Q: What surface of the spindle checkpoint protein MAD2A does this nanobody cover?

A: A patch of beta strands, the loops around them and part of a neighbouring helix. Every structure and binding verdict here comes from computation, not experiment.

Q: The target sequence is: MAKQAVRDQQGITLRGSAEIVAEFFSYGINSILYQRGIYPPETFTRVQKYGLTLLVTTDSELKNYLNNVVEQMKEWLCKCLVQRLVVVISSIESNEVLERWQFDIECDKTAKDESVPREKSQKAIQDEIRSVIRQITATVTFLPLLETACAFDLLIYTDKDLAVPEKWEESGPQFIANSEEVRLRSFTTTIHKVNSMVAYKIPFP

The starting nanobody is: QLQLVESGGGLVQAGGSMRLSCAASRNIFTYQIGWHRQAPGKQRELVAKIAYVNSVYADSVKGRFTISRDNTKNTVYLQMNSLKVEDTAVYYCAAFFRSTRETYWGQGTQVTVSS

In silico complex, binder last:
Amino acid sequence: MAKQAVRDQQGITLRGSAEIVAEFFSYGINSILYQRGIYPPETFTRVQKYGLTLLVTTDSELKNYLNNVVEQMKEWLCKCLVQRLVVVISSIESNEVLERWQFDIECDKTAKDESVPREKSQKAIQDEIRSVIRQITATVTFLPLLETACAFDLLIYTDKDLAVPEKWEESGPQFIANSEEVRLRSFTTTIHKVNSMVAYKIPFP
Amino acid sequence: QLQLVESGGGLVQAGGSMRLSCAASRNIFTYQIGWHRQAPGKQRELVAKIAYVNSVYADSVKGRFTISRDNTKNTVYLQMNSLKVEDTAVYYCAAFFRSTRETYWGQGTQVTVSS
Repeated sequence: MAKQAVRDQQGITLRGSAEIVAEFFSYGINSILYQRGIYPPETFTRVQKYGLTLLVTTDSELKNYLNNVVEQMKEWLCKCLVQRLVVVISSIESNEVLERWQFDIECDKTAKDESVPREKSQKAIQDEIRSVIRQITATVTFLPLLETACAFDLLIYTDKDLAVPEKWEESGPQFIANSEEVRLRSFTTTIHKVNSMVAYKIPFP
Repeated sequence: QLQLVESGGGLVQAGGSMRLSCAASRNIFTYQIGWHRQAPGKQRELVAKIAYVNSVYADSVKGRFTISRDNTKNTVYLQMNSLKVEDTAVYYCAAFFRSTRETYWGQGTQVTVSS
């Protein structure tokens, strides 16, 4: 009770910022999975968020998986321990990595001192997030068509020596050979800044 | 450490059906898991692979085989229908771990299709 009231009424706290960023990842990952056709479109439902109509999964297993990831992300974000989240898209048949959506996260560690005021309207933050999500949608129209059945992985980069949760595995980077990158807009809560980009395999000439 | 145990193989008449099971020692939701087979004197080949709700099949089994998964039981299934003598092989369950490019293999189960 107290932490929700604190987040809503006292400007931006570390915990409040972590919740905003985790929420963005939940909707952002759903948007990527829908737009790139990783899951059948009939398994998504429409919701209103950030002033947009967005698609979120109705598949219970996927929803549970994403919720678990997002909750773990929120805990790490509250401690400034998260450096990067990556959505990796690969061909099921060939195992080749075709596309990476990368979100680099900067955290102002002075925000752990809750006596330091931080002011930014929630509307301004939501407008920035809306801009990023719109850009994800726009960028998808220029990406190479995914012509084979694909799967996705979520990779989270954390500070060194962090214990790996039981249902998680350590992973190395999954890079794309012969890729191009597109940088997207960033958003900031004043405590966390999220820099977005996508890398994709160049179609073979 | 992921361990995979196949079951369900055996002898079946051509035109028949059989279901193979692959039990995993841990949660498989995030893994790409599939079936490969090796007939006598041939190289091991992919039969079917599943990742989340997406699956791929070898051309020789499309329409006859179906791969599915039950994450609550950490098990992947291969339903084989309209079996042919050329489907005779040792069938291996395999999980591919993309970050290391390692494949974890089960012990294999023999499927024999008689005419």

Is tyrosine's replacement by asparagine at binder position 52 beneficial, detrimental or neutral?

A: Beneficial, by a large predicted margin. In CDR2, Tyr52 rests against target Tyr39. Asparagine keeps that contact, adds target Ala151 and Phe152, and hydrogen-bonds to the Phe152 backbone. Its amide probably suits this strand by pairing with an available backbone group. This becomes the best design so far, on which the next is built.

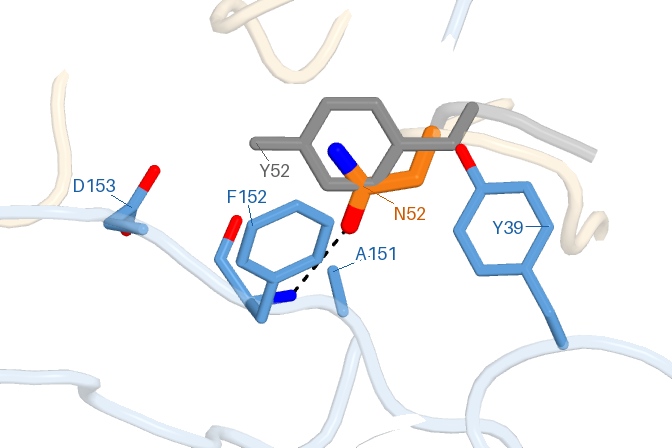
Asparagine (orange) in place of Tyr52 (gray), with target Tyr39, Ala151 and Phe152 in blue. Throughout, dashed lines are the polar contacts of just the one model drawn; the text follows the consensus of the predictions, so the two can differ.

Q: Would I welcome or regret arginine in place of Ser99?

A: Welcome it; predicted binding improves. In CDR3, Ser99 touches target Ser171. The longer, positive arginine reaches target Leu155, the Ile156 backbone and Asp161, forming a salt bridge with the last. That apparently outweighs losing the links from binder Tyr31 to target Glu169 and the salt bridge from binder Arg98 to target Asp153. The edit is kept.

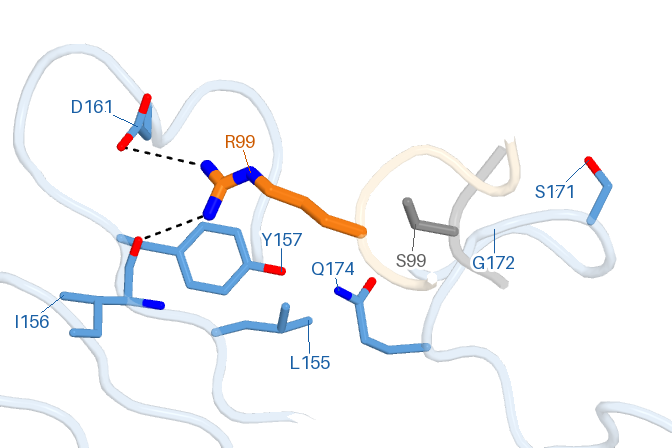
Arginine in place of Ser99, with target Leu155, Ile156, Asp161 and Ser171.

Q: Tell me whether lysine in place of Arg98 affects binding.

A: It seems to: predicted binding weakens sharply. This CDR3 arginine lies against target Asp153 and hydrogen-bonds to the backbones of target Asn95 and Pro173. Lysine forms a salt bridge with Asp153 but loses both bonds, and binder Arg99 loses its contacts too. Charge alone seems a poor substitute for arginine's branched set of hydrogen-bond donors. Arg98 stays.

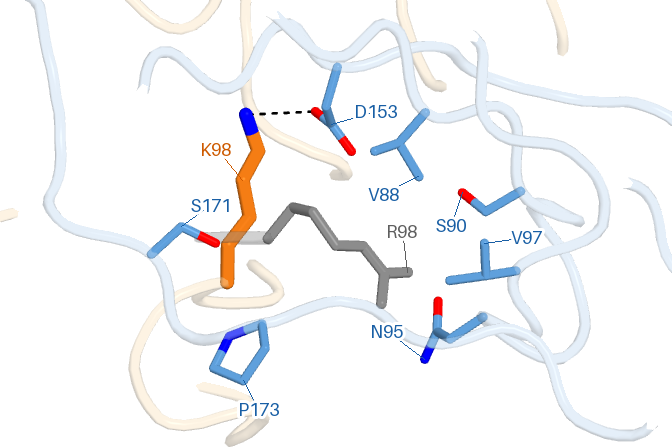
Lysine in place of Arg98, with target Asn95, Asp153 and Pro173.

Q: With isoleucine in place of Asn54, does the nanobody bind more tightly than the best design so far?

A: No; binding is predicted to be much weaker. In CDR2, Asn54 hydrogen-bonds to the backbones of target Ile38 and Cys150. Isoleucine's hydrocarbon side chain cannot do that, a likely cause, though this design has no reliable placement to inspect. Asn54 stays.

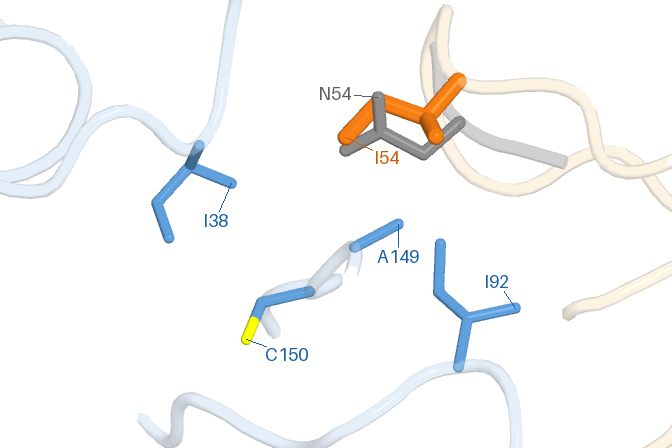
Isoleucine in place of Asn54, with target Ile38 and Cys150.

Q: How does asparagine in place of Thr30 affect recognition of the target?

A: Predicted recognition looks essentially the same. Both CDR1 side chains sit against Tyr65 on the target's helix, and asparagine adds a hydrogen bond to it. Elsewhere, binder Arg98 gains a salt bridge while binder Arg99 loses its polar links, so the changes may cancel. Thr30 is retained.

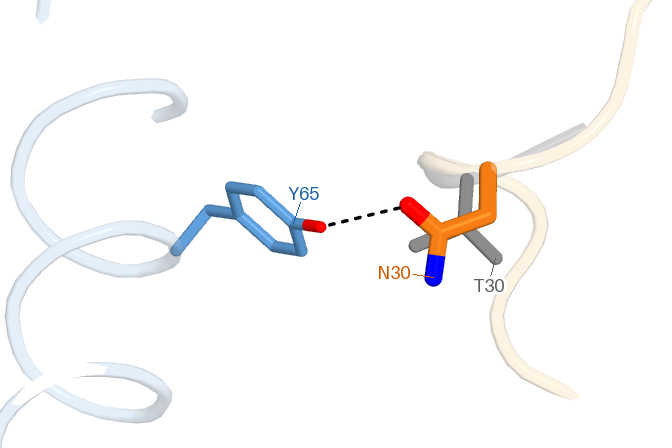
Asparagine in place of Thr30, with target Tyr65.

Q: Choose a label for valine in place of Ala51 together with lysine in place of Arg98: beneficial, detrimental or neutral.

A: Strongly detrimental in the prediction, with no dependable bound arrangement. Ala51, in CDR2, sits against target Ile92, where valine might be crowded. But the lysine edit is already damaging alone, so valine's share is unknown. Neither is kept.

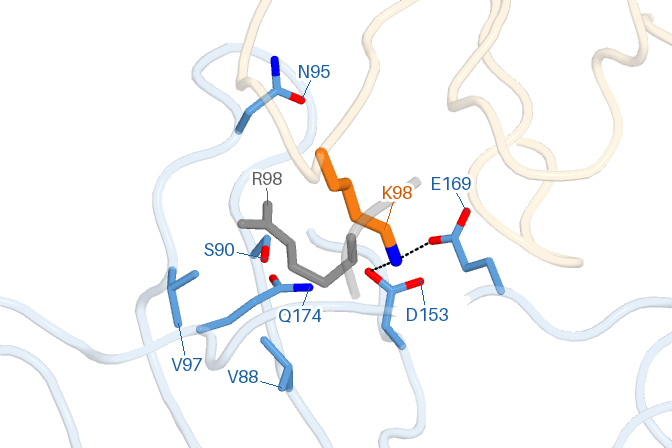
Lysine in place of Arg98, with target Asn95, Asp153 and Gln174.

Q: How would I feel about ordering tryptophan in place of Lys49 with methionine in place of Arg99?

A: Probably regretful; predicted binding gets far worse. Lys49, in CDR2, hydrogen-bonds to target Asn95 and the Ile92 backbone, while binder Arg99 pairs with target Asp161. Both replacements remove a positive charge and may break these links, but the complex is too uncertain to show that, and neither edit is isolated. Both are dropped.

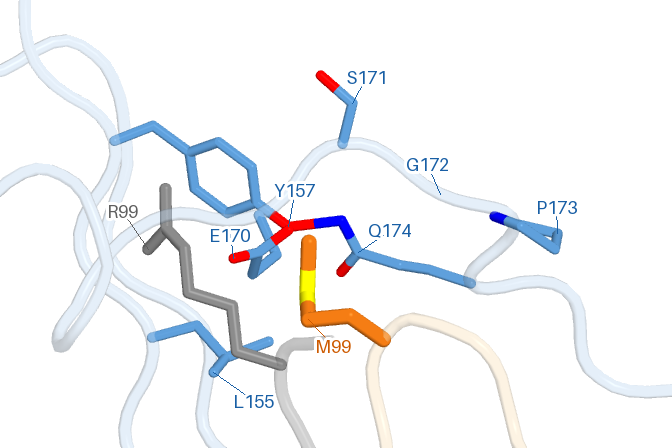
Methionine in place of Arg99, with target Leu155, Tyr157 and Ser171.

Q: Tell me whether valine in place of Arg98 plus leucine in place of Arg99 changes binding.

A: It appears to: computed binding weakens greatly, and the nanobody finds no convincing position. These hydrophobic side chains cannot reproduce the arginines' hydrogen bonds or complement target Asp153 and Asp161, which plausibly explains the pair's result. Both arginines remain.

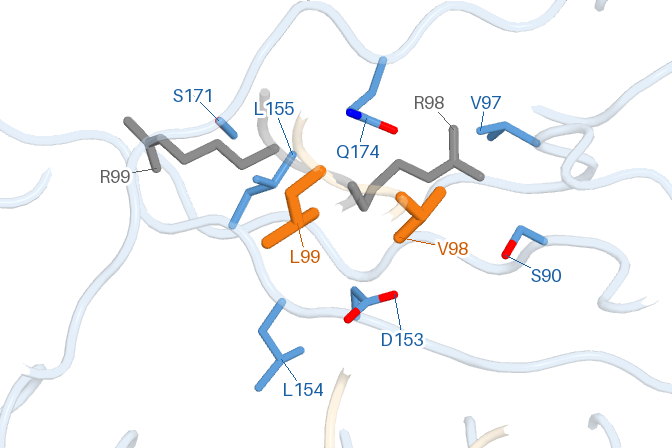
Valine in place of Arg98 and leucine in place of Arg99, with target Asp153, Leu155 and Gln174.

Q: Does threonine in place of Ser55 give tighter binding than the best design so far?

A: No; modelled binding is far weaker. Either CDR2 residue only grazes target Ala149, so the local contacts don't explain it. Other contacts shift both ways, with binder Lys49 and Arg98 losing hydrogen bonds to target Asn95 and binder Gln32 gaining one. The added methyl may disturb the loop's shape. Ser55 stays.

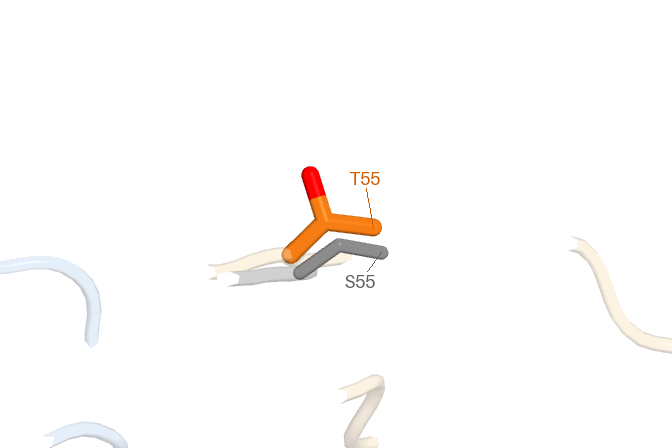
Threonine in place of Ser55, with no target residue near enough to draw.

Q: Help me understand how recognition responds to arginine in place of Asn52 with tyrosine in place of Phe96.

A: Predicted recognition improves. Arg52 keeps the contacts with target Tyr39 and Phe152, including the backbone hydrogen bond, but gives up Ala151. In CDR3, Tyr96 only brushes target Asn95, which phenylalanine leans on. Binder Val53 gains target Pro40, and binder Arg99 trades its bonds to target Ile156 and Asp161 for contact with Trp168 and a bond to the Lys167 backbone. Neither edit can take the credit alone, and both enter the best design so far.

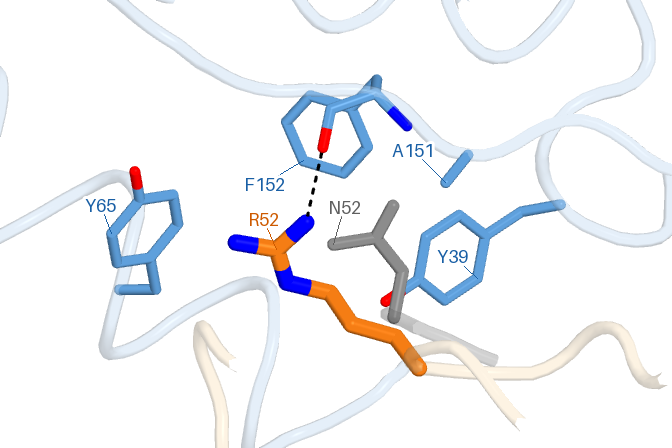
Arginine in place of Asn52, with target Tyr39, Ala151 and Phe152.

Q: Is leucine in place of Ile28, combined with serine in place of Arg99, beneficial, detrimental or neutral?

A: Detrimental, with a large predicted loss. Neither side chain at CDR1 position 28 makes lasting target contact. Ser99 touches target Ser171, giving up arginine's hold on Leu155, Trp168 and Lys167. That shorter reach is a plausible cause, though leucine could act indirectly. Neither edit is kept.

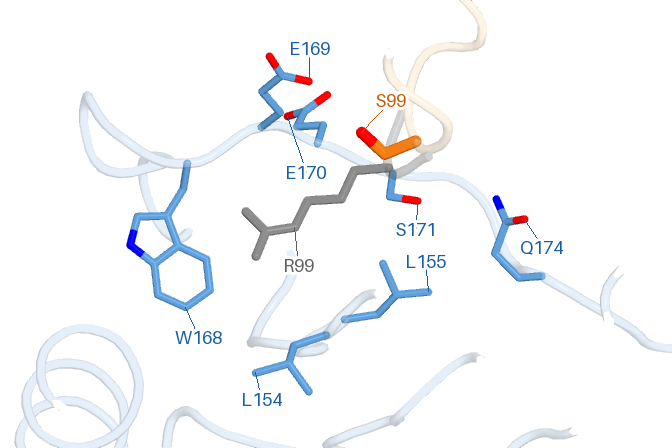
Serine in place of Arg99, with target Leu155, Trp168 and Ser171.

Q: Would I be glad or sorry to order serine in place of Asn54 with alanine in place of Thr100?

A: Probably sorry; predicted binding gets worse. Serine is polar but perhaps too short, and loses the bonds to the target's Ile38 and Cys150 backbones. CDR3 position 100 hardly meets target Glu169 either way. Binder Arg98 gains polar links to target Ser90 and Asp153, apparently without making up for the pair. Both edits are dropped.

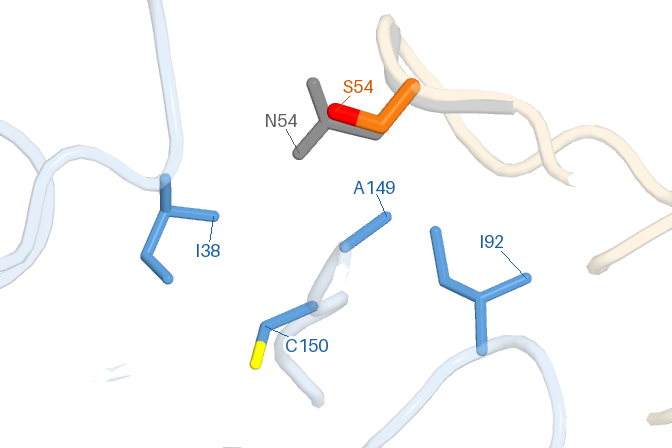
Serine in place of Asn54, with target Ile38, Ile92, Ala149 and Cys150.

Q: Does tyrosine in place of Arg52 affect binding?

A: It seems to: predicted binding falls steeply. Tyrosine still meets target Tyr39 but loses Phe152 and its backbone bond, while binder Val53 loses target Pro40. Asparagine and arginine both make that bond despite differing in size and charge, suggesting that engaging the strand is what counts. Arg52 stays.

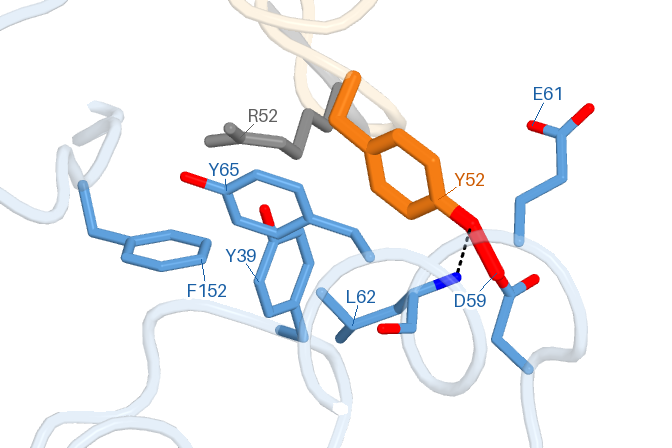
Tyrosine in place of Arg52, with target Tyr39, Tyr65 and Phe152.

Q: Does the design with tyrosine in place of Gln32 bind more tightly than the best design so far?

A: No; expected binding is much weaker. Gln32, in CDR1, lightly touches target Ser90, Ile92, Asn95, Ala151 and Asp153. A rigid ring may not fit among them, although no trustworthy structure emerges to confirm crowding. Gln32 remains.

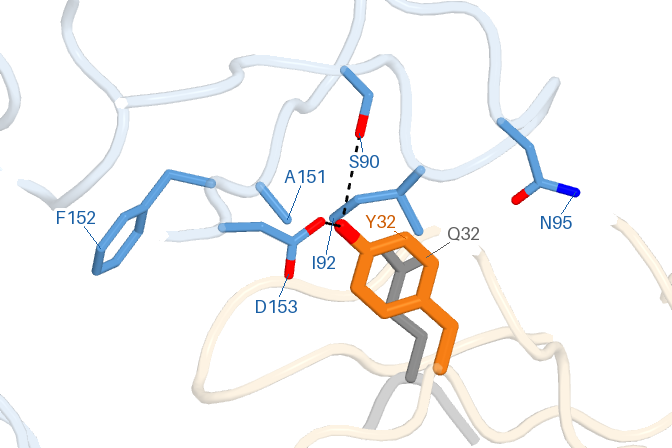
Tyrosine in place of Gln32, with target Ser90, Ile92, Asn95 and Asp153.

Q: What happens to recognition with threonine in place of Val56 and tryptophan in place of Arg99?

A: Predicted recognition suffers badly, and the binder's placement becomes uncertain. Val56, in CDR2, nestles against target Ile92 and Glu93. Threonine has a similar shape, but its hydroxyl may suit Ile92 less well, while tryptophan removes the charge and flexibility at position 99. This design cannot separate the two, and neither is kept.

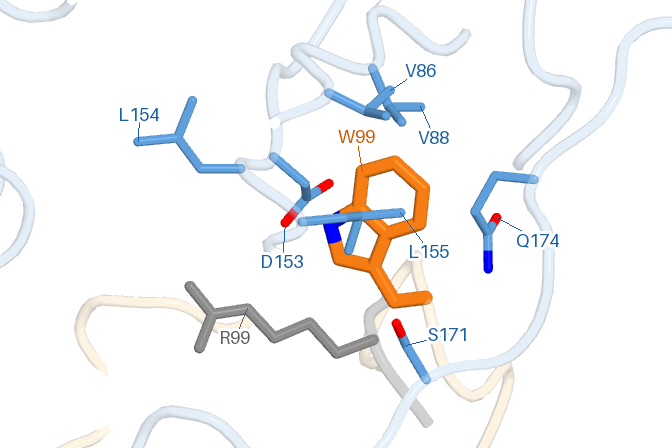
Tryptophan in place of Arg99, laid onto the earlier design's pose, with target Asp153, Leu155 and Gln174.

Q: And tryptophan in place of Arg99 alone: beneficial, detrimental or neutral?

A: Detrimental, again by a large predicted margin. The ring lies against target Asp153, Leu155, Ser171 and Gln174, but loses Trp168 and the Lys167 backbone bond. Broad packing apparently cannot replace arginine's polar reach, so Arg99 stays. Since tryptophan is so costly alone, the effect of threonine at position 56 remains unresolved.

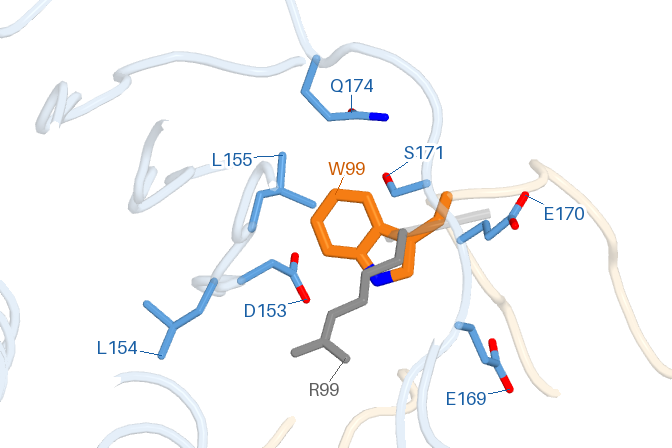
Tryptophan in place of Arg99, with target Asp153, Leu155, Ser171 and Gln174.

Q: Which design is best overall?

A: The one with arginine in place of Tyr52, tyrosine in place of Phe96 and arginine in place of Ser99. It is predicted to bind far better than the start, with a confidently modelled interface.

Its sequence is: QLQLVESGGGLVQAGGSMRLSCAASRNIFTYQIGWHRQAPGKQRELVAKIARVNSVYADSVKGRFTISRDNTKNTVYLQMNSLKVEDTAVYYCAAYFRRTRETYWGQGTQVTVSS

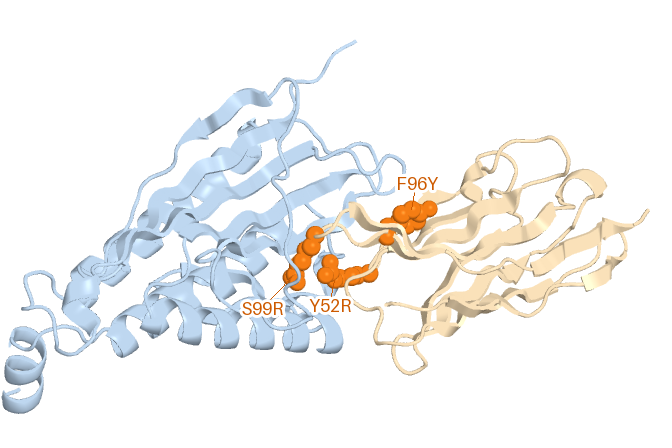
The whole final complex, with the target pale blue, the binder pale orange and the side chains that differ from the start as orange spheres.

Q: What does this target want from a binder?

A: The predictions favor polar side chains that reach the target's backbone. In CDR2, that means arginine or asparagine at position 52 for target Phe152, and asparagine at 54 for target Ile38 and Cys150. In CDR3, they favor arginine at 98, beside target Asp153 and bonded to Asn95 and Gln174, and at 99, lying along target Leu155 and Trp168 and bonded to Lys167.

Around these, binder Phe29 and Thr30 cover the helix, Val53 meets target Tyr39 and Pro40, and binder Lys49, Ala51 and Val56 surround target Ile92, though their individual requirements are less certain.

The predictions argue against tyrosine at binder positions 32 or 52, isoleucine at 54, threonine at 55, lysine at 98, and serine or tryptophan at 99. They favor preserving backbone hydrogen bonds over adding bulk, and caution even with conservative edits at residues that scarcely meet the target.